# Reading a nanobody's interface with a RiboL-PSP-HEPN protein

The target, a RiboL-PSP-HEPN domain-containing protein from Lentisphaerota: MISLRRTYKFARNRINQLRASAPPDEAFVLTMFFVEKIIRRTLLQLMIRSGMTLADAVVAMKKLKGIWAVKNAWHKYDPANRDLEAVIGKAHWDVIADSATKRNDLVHGSGNEGQRVYSQVLTPLIASLDQIRQTFTGEYKYAGWRGMKDAAGNPL

The starting binder, a nanobody: QVQLQESGGGLVQSGGSLRLSCAASRNSTLKYETGWYRQAPGNQRELVASILSVGLPLYVDSVKGRFTISRDIAENTVYLQMNSLNPEDTAVYYCKGPVQLGGSLERYWGKGTQVTVSS

This is the structural model for those sequences.
Amino acid sequence: MISLRRTYKFARNRINQLRASAPPDEAFVLTMFFVEKIIRRTLLQLMIRSGMTLADAVVAMKKLKGIWAVKNAWHKYDPANRDLEAVIGKAHWDVIADSATKRNDLVHGSGNEGQRVYSQVLTPLIASLDQIRQTFTGEYKYAGWRGMKDAAGNPL
Amino acid sequence: QVQLQESGGGLVQSGGSLRLSCAASRNSTLKYETGWYRQAPGNQRELVASILSVGLPLYVDSVKGRFTISRDIAENTVYLQMNSLNPEDTAVYYCKGPVQLGGSLERYWGKGTQVTVSS
């Protein structure tokens, strides 16, 4: 299991290493893992800020199966009641949603996309990972990496 | 079950052209990455071309300059224009793309359309 206590810089370095030395689908899967993880961790932080205990927020997060469920739940916890697509923008949401379907195909063996497809989709997916960090930092002062806080602002 | 519907296959002479269409039902969206694949008898299904969510096309080397993939979002359709066909292009052609099922988006194959190129 990849640690969730790592920094953005550490994660990007890992992606760059795999991109340089491994088949494109491996770097793609790792990148999609971080994208989904920082999105889910950011929603968890928003749930805590809305008054949920960490335990209740973790239970609620477990009920959200897949990235579309997370997208559709986002408005409940966003300070301006926006869904995730509204926050990160249509272009980045489309890249993430498309990439999630391709990651699911890889995991379940549902098709042969070819390494060239993964190489091509990896570039915009990395751009979306980078943009989400900037957007979440600006919107929430937290982007899904280390430093999650409780309702009082204390480190978790 | 929601299906992707291929059409436009047929018999054509070497050097000819065909235009394949991949139409999605109301439950589907082809604004995401969608690909055309082909399978000749005795072979594995192989990628031919794909079009990314940002509209960027990808082609395998054997079809570059002869095939063009395109998308019409308003028609919910992806096309494969196939020019300068040769007998090696003979195959069943399939599209693959996302289908919305309930609360999830998953990728499905179409049923396929036969392309036969005579010498």

The site is mostly helical, taking in target residues around Trp68, from Lys90 to Asp105 and from Arg116 to Pro124, plus a loop bearing Asn112 and Glu113. Numbering runs sequentially along each chain, without an antibody scheme.

All structures, and all verdicts on whether binding rises, falls or holds, are computed rather than measured. Each variant makes substitutions in the incumbent, the best binder so far, and is compared with it.

## The CDR loops and the helical face

Variant 1 has arginine in place of Lys31 in CDR1 and aspartate in place of Gly103 in CDR3. The starting binder cannot be placed reliably on the target, so the old contacts are unknown. For someone deciding whether to order it, does this variant bind better or worse?

Prediction: Better; binding improves, and this becomes the incumbent. Arg31 forms salt bridges with target Glu85 and Asp94, despite lying against the like-charged Lys90. Asp103 rests on target Ala69 and hydrogen-bonds to Asn72. Either substitution, or both, may settle the pose.

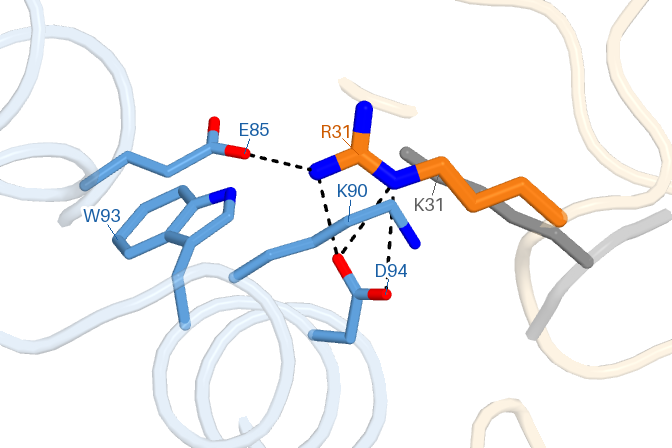
Arginine (orange) in place of Lys31 (gray), with target Glu85, Lys90, Trp93 and Asp94 in blue. Only one of the repeated predictions is pictured each time, with dashes for its possible hydrogen bonds; the text follows the consensus of the predictions, so the two can differ.

Variant 2 has isoleucine in place of Ser53 in CDR2 and histidine in place of Ser104 in CDR3. Ser53 sits against target Asp94 and hydrogen-bonds to Asp98 through both backbone and side chain, while Ser104 grazes target Trp68. Is the variant worse at binding?

Prediction: Yes, it is worse, and no reliable pose emerges. Branched isoleucine may crowd a snug position, although histidine could share the blame.

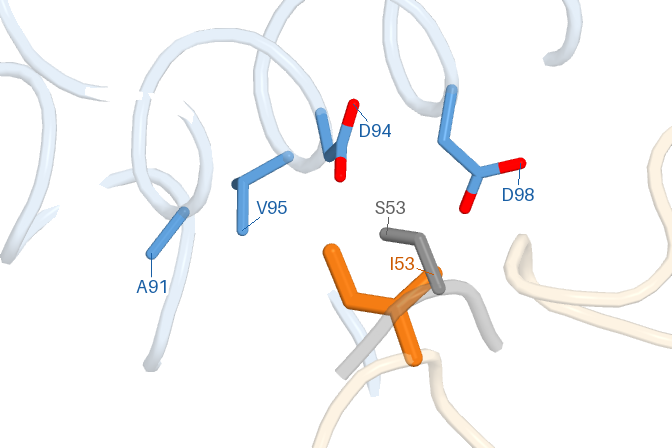
Isoleucine in place of Ser53, with target Ala91, Asp94, Val95 and Asp98.

Variant 3 has leucine in place of Tyr32 in CDR1 and proline in place of Leu58 in CDR2. Tyr32 lies across target Trp68, Asp94, Ala97 and Asp98, and Leu58 meets target Gln120. Is this a tighter or a looser binder than the incumbent?

Prediction: Far looser, with its placement uncertain. Leucine probably cannot cover the ring's broad footprint, and proline may distort the backbone, but the two effects are not separated.

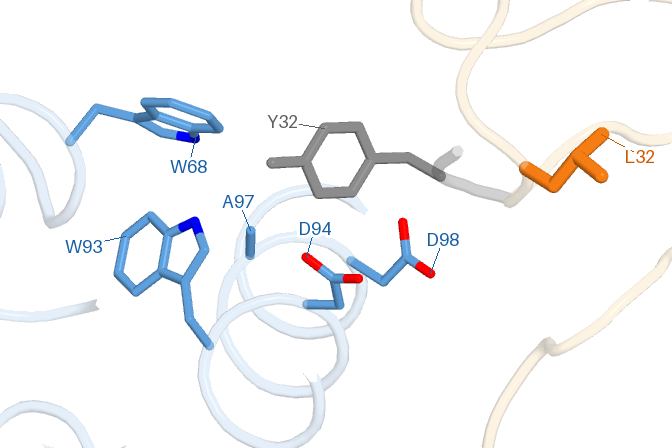
Leucine in place of Tyr32, laid onto the earlier design's pose, with target Trp68, Trp93, Asp94, Ala97 and Asp98.

Variant 4 has lysine in place of Arg31 and serine in place of Asp103. The arginine pairs with target Glu85 and Asp94, and the aspartate contacts target Ala69 and Asn72. Does binding rise?

Prediction: No, it falls sharply, and the pose becomes unreliable. The variant is nearly the starting sequence again. A positive charge at binder position 31 and a small polar group at 103 are apparently not enough.

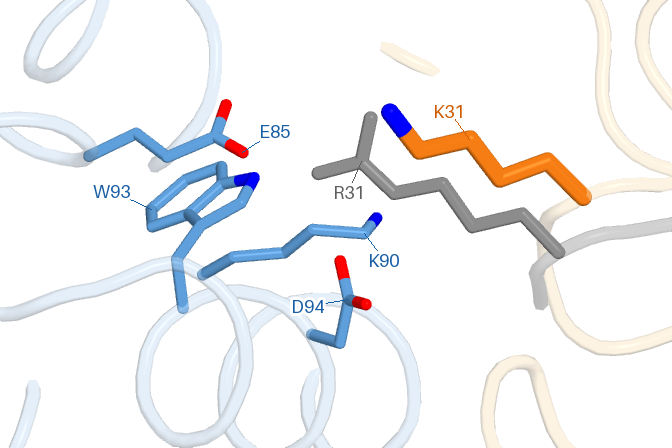
Lysine in place of Arg31, with target Glu85, Lys90, Trp93 and Asp94.

Variant 5 has alanine in place of Ser53 and isoleucine in place of Val54, both in CDR2. The serine contacts target Asp94 and Asp98, while the valine only brushes target Val95. Would these substitutions strengthen the grip?

Prediction: Yes, they strengthen binding greatly, and both carry forward. Ala53 gives up the side-chain hydrogen bond but keeps the backbone bond to target Asp98 and the contact with Asp94. Ile54, one carbon longer than valine, reaches target Val95 and Pro124. Fuller hydrophobic contact is a plausible cause, though neither substitution is tested alone.

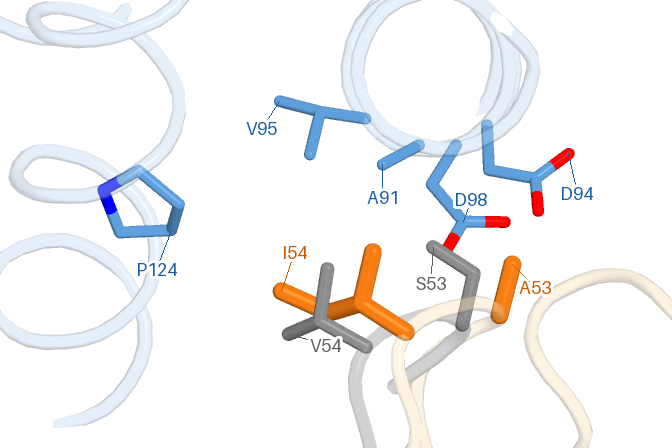
Alanine in place of Ser53 and isoleucine in place of Val54, with target Ala91, Asp94, Val95, Asp98 and Pro124.

## Around target Asn72 and Lys102

Variant 6 has arginine in place of Gly102, a CDR3 residue in faint contact with target Asn72. If ordered, should it bind better or worse than the incumbent?

Prediction: Better, making it the new incumbent. Arg102 gains a backbone hydrogen bond to target Asn72. No salt bridge appears, so the benefit may come from a steadier loop once the flexible glycine is gone.

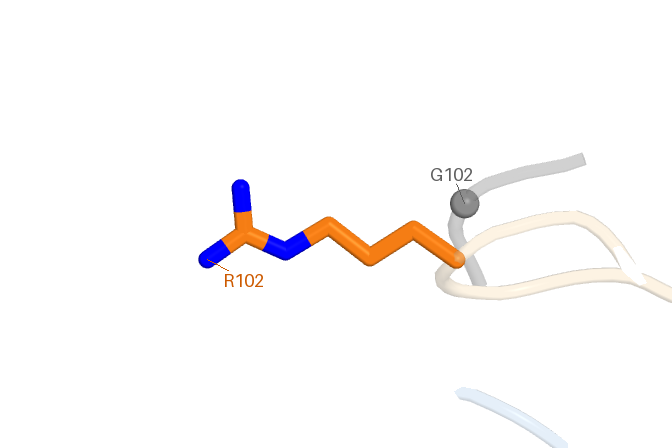
Arginine in place of Gly102, with no target residue close enough to draw.

Variant 7 has threonine in place of Glu33 in CDR1. The glutamate makes a salt bridge with target Lys102 and a backbone hydrogen bond to Asp98, but sits near the negative charges of target Asp98 and Glu113. Is the variant a worse binder?

Prediction: Yes, much worse. Thr33 hydrogen-bonds to target Asp98 and Lys102, yet cannot supply the salt bridge. Its neighbours shift too: Arg31 loses its pairing with target Glu85, and Tyr32 trades a hydrogen bond to target Trp93 for one to Asp94. The charge pair seems worth more than relief from nearby repulsion.

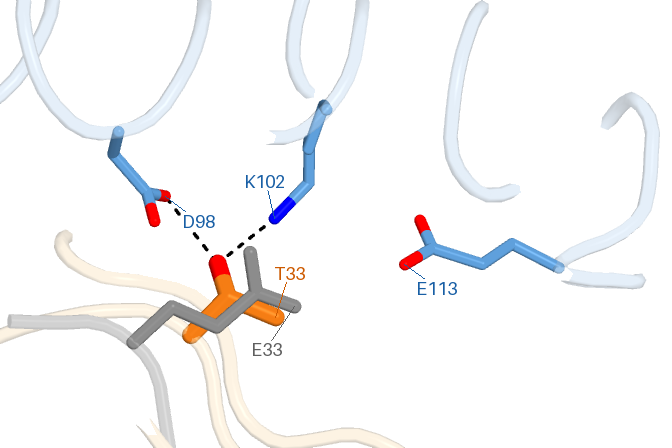
Threonine in place of Glu33, with target Asp98, Lys102 and Glu113.

Variant 8 has threonine in place of Leu58 and methionine in place of Asp103. The leucine leans on target Gln120, and the aspartate engages target Ala69 and Asn72. Relative to the incumbent, is it tighter or looser?

Prediction: Much looser. Thr58 still meets target Gln120 and Met103 still meets target Ala69, but the hydrogen bond from position 103 is gone, and Ile54 parts from target Val95. These losses probably outweigh the extra contacts made by binder Tyr32 and Leu105. Either substitution could be responsible.

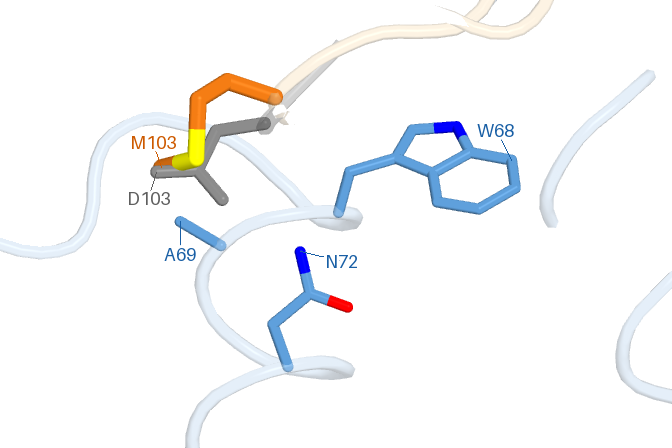
Methionine in place of Asp103, with target Trp68, Ala69 and Asn72.

Variant 9 has aspartate in place of Glu33, whose side chain pairs with target Lys102 and whose backbone bonds to target Asp98. Does binding rise with the shorter acid?

Prediction: No, it falls steeply. Asp33 keeps the salt bridge but loses the backbone bond, and binder Leu105 loses its own to target Thr101. Charge alone appears insufficient; glutamate's length probably lets the pair form without displacing the binder.

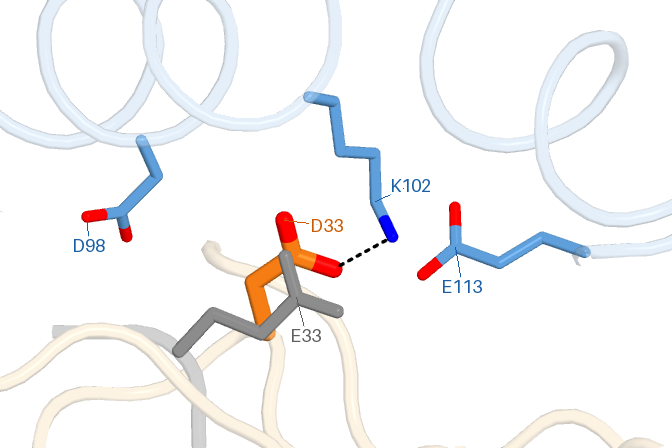
Aspartate in place of Glu33, with target Asp98, Lys102 and Glu113.

## Around target Asp94, Gln120 and Trp68

Variant 10 has tyrosine in place of Arg31 and aspartate in place of Tyr59. Arg31 bridges to target Glu85 and Asp94 beside Lys90, whereas Tyr59, in CDR2, has no lasting contact. Would this pair strengthen the binder's hold?

Prediction: Yes, it strengthens binding, and the variant takes over as incumbent. Tyr31 lies against target Asp94 and hydrogen-bonds to it, giving up the salt bridges but also the repulsion from Lys90. Asp59 gains a salt bridge with target Arg116 and a backbone hydrogen bond to Gln120, and binder Leu58 now reaches target Val121. The gain could arise at either site.

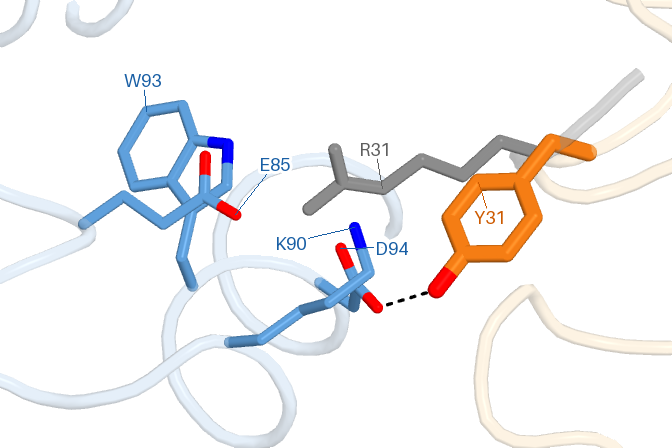
Tyrosine in place of Arg31, with target Glu85, Lys90, Trp93 and Asp94.

Variant 11 has glycine in place of Asp103, which rests on target Ala69 and hydrogen-bonds to Asn72. As a candidate to order, does it bind better or worse?

Prediction: Worse; binding drops. Gly103 only skims target Trp68 and Asn72, and binder Arg102 loses its backbone bond to that asparagine. This single substitution suggests that the aspartate both grips the target and braces the loop.

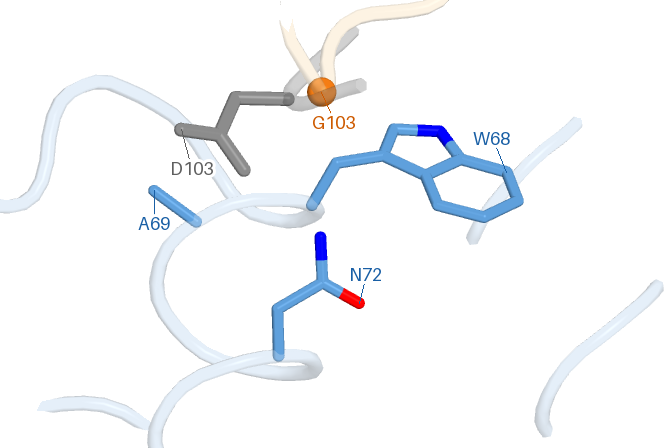
Glycine in place of Asp103, with target Trp68, Ala69 and Asn72.

Variant 12 has threonine in place of Leu56, a CDR2 residue that just brushes target Gln120. Is it worse at binding than the incumbent?

Prediction: No, it is about equivalent, and the incumbent stays. Thr56 makes no persistent contact, so the leucine's light touch probably contributes little.

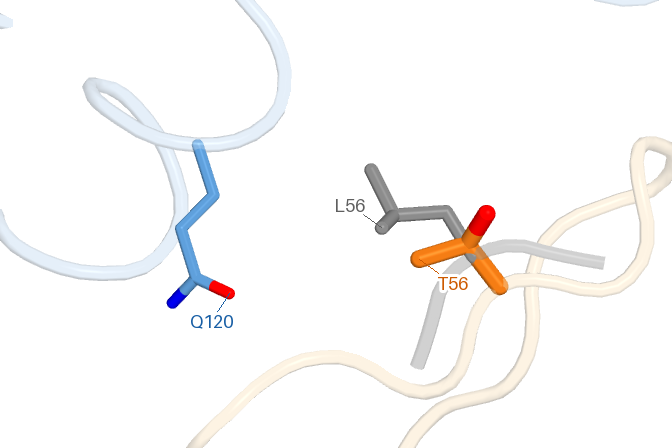
Threonine in place of Leu56, with target Gln120.

Variant 13 has glutamate in place of Pro57 in CDR2 and asparagine in place of Ser104. The old residues graze target Gln120 and Trp68, respectively. Is it a tighter or a looser binder?

Prediction: Neither; affinity roughly matches the incumbent's, and neither substitution is kept. The new residues make the same faint contacts, as would be expected at the margins of an interface.

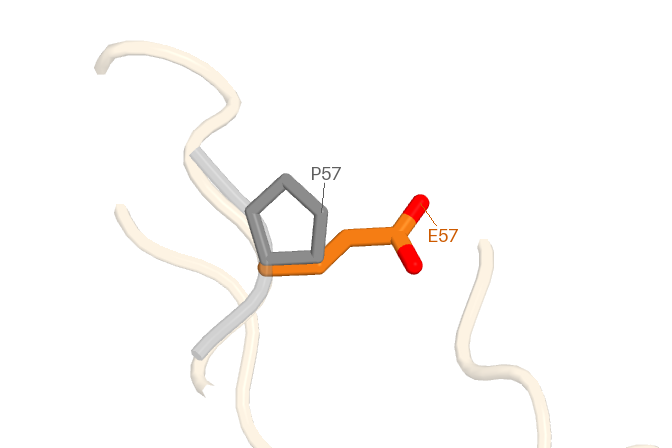
Glutamate in place of Pro57, with no target residue near enough to draw.

Variant 14 has arginine in place of Ser104, which lightly touches target Trp68. Does binding rise?

Prediction: No, it stays about flat, so serine remains. Arginine can stack against aromatic rings, but here it too merely skims the tryptophan, perhaps because it points toward solvent.

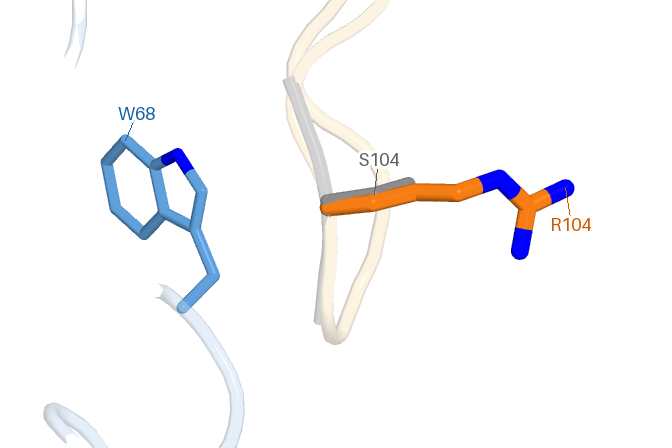
Arginine in place of Ser104, with target Trp68.

## CDR3 and the flank of CDR2

Variant 15 has phenylalanine in place of Leu105 in CDR3. The leucine nestles against target Trp68 and makes a backbone hydrogen bond to Thr101. Would the aromatic ring strengthen the grip?

Prediction: No, it weakens the grip. Phe105 still contacts target Trp68, but the bond to Thr101 disappears. Binder Arg102 also loses its bond to target Asn72, and Asp103 leaves target Ala69. The larger ring probably nudges CDR3 out of position.

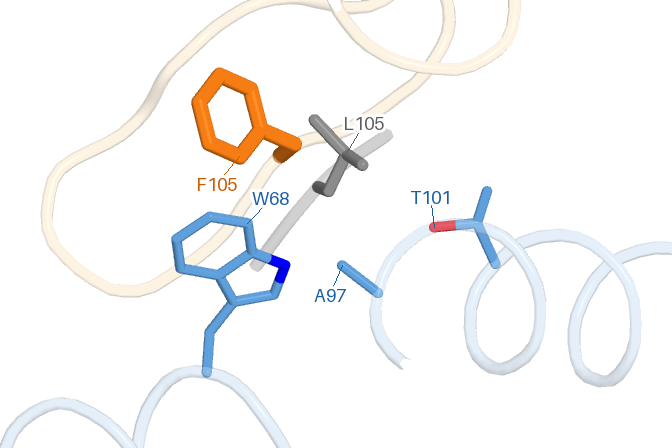
Phenylalanine in place of Leu105, with target Trp68, Ala97 and Thr101.

Variant 16 has glycine in place of both Leu58 and Asp103. The leucine lies against target Gln120 and Val121, and the aspartate against target Ala69 and Asn72. Should someone ordering it expect better or worse binding?

Prediction: Far worse, with no dependable pose. Removing both side chains probably costs contacts and loosens both loops. The drop exceeds that for glycine at 103 alone, suggesting that Leu58 matters too.

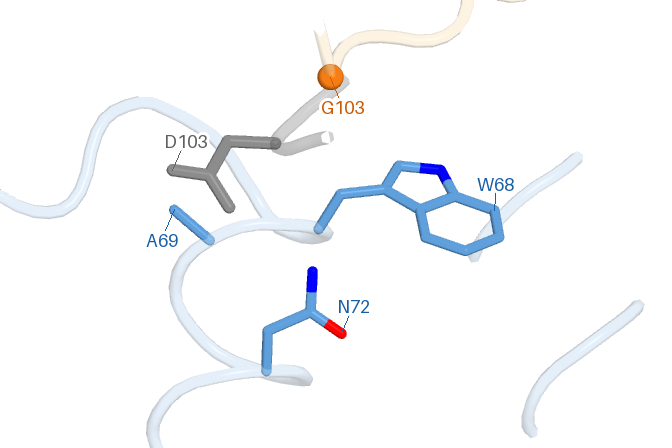
Glycine in place of Asp103, with target Trp68, Ala69 and Asn72.

Variant 17 has glutamate in place of Lys96, which forms a salt bridge from the base of CDR3 to target Asp105. Is this variant worse at binding?

Prediction: Yes, it is worse. Glu96 finds no stable partner, binder Arg107 loses its own bridge to target Asp105, and Leu105 loses its bond to target Thr101. Setting acid against acid likely unsettles the whole patch.

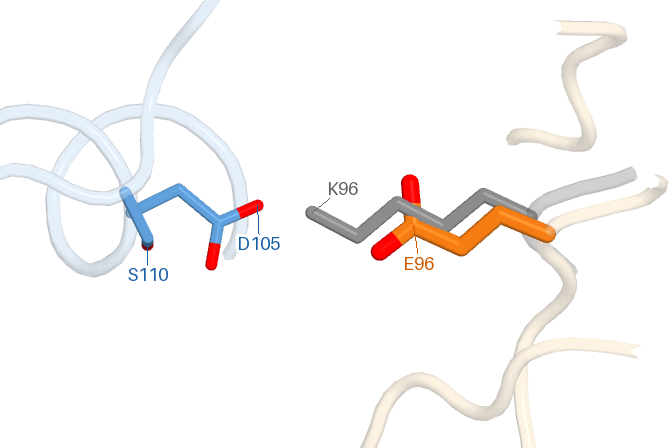
Glutamate in place of Lys96, with target Asp105 and Ser110.

Variant 18 has histidine in place of both Leu58 and Arg102. The leucine contacts target Gln120 and Val121, and the arginine has a backbone bond to target Asn72. Is it tighter or looser than the incumbent?

Prediction: Far looser, and it cannot be placed with confidence, leaving no contacts to explain the result. A polar ring may suit the leucine's niche poorly, but the substitution at 102 could also contribute.

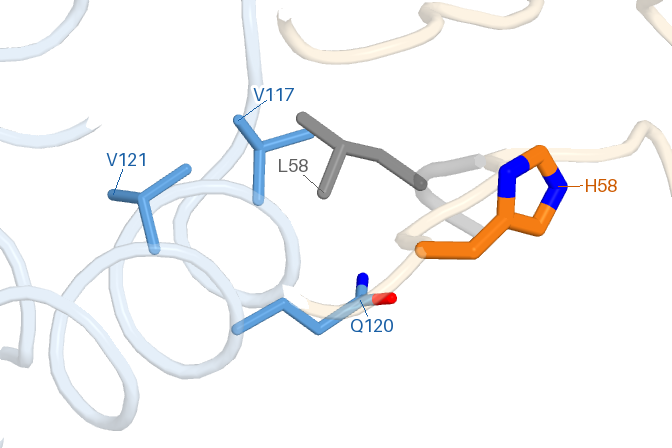
Histidine in place of Leu58, laid onto the earlier design's pose, with target Val117, Gln120 and Val121.

## The whole interface

The best design overall is variant 10: QVQLQESGGGLVQSGGSLRLSCAASRNSTLYYETGWYRQAPGNQRELVASILAIGLPLDVDSVKGRFTISRDIAENTVYLQMNSLNPEDTAVYYCKGPVQLRDSLERYWGKGTQVTVSS

It differs from the start by Tyr31, Ala53, Ile54, Asp59, Arg102 and Asp103. It is predicted to bind far better, through a confidently modelled interface.

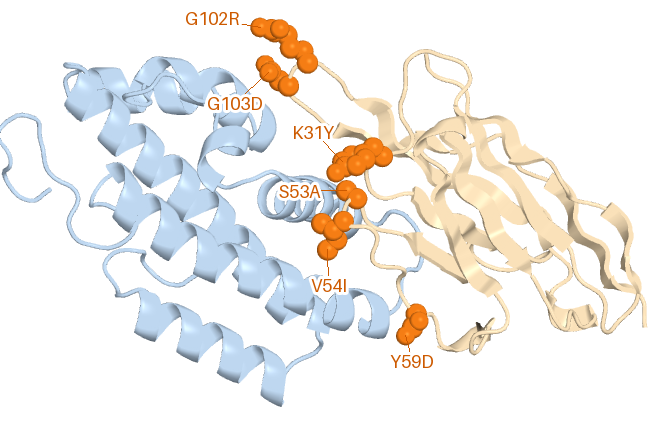
The final complex, with the target pale blue, the binder pale orange and side chains that differ from the start as orange spheres.

Along the target helix bearing Asp94 to Asp105, the predictions favor matched charges with enough reach: binder Glu33 for target Lys102, and binder Lys96 and Arg107 for target Asp105. The binder's Tyr31 and Tyr32 supply aromatic surface, while a small residue at 53 beside isoleucine at 54 fits against target Ala91, Asp94 and Val95. The evidence for those four positions comes from paired substitutions.

Near target Trp68 and Asn72, the predictions favor aspartate at binder position 103, leucine at 105 and arginine over glycine at 102. On the target's Arg116 to Val121 stretch, they favor an aliphatic Leu58 and an acidic Asp59 in the binder. Framework residues add modelled contacts that no variant tests, including binder Asp61 with target Arg116, and binder Tyr37, Arg45 and Leu47 with the target loop.

Binder positions 56, 57 and 104 accept some polar replacements without predicted gain. The predictions argue against shortening or neutralizing the binder's Glu33, reversing the charge of Lys96, enlarging Leu105 to phenylalanine or stripping away Asp103. With less certainty, they also discourage bulk at 53 and replacement of Tyr32 or Leu58.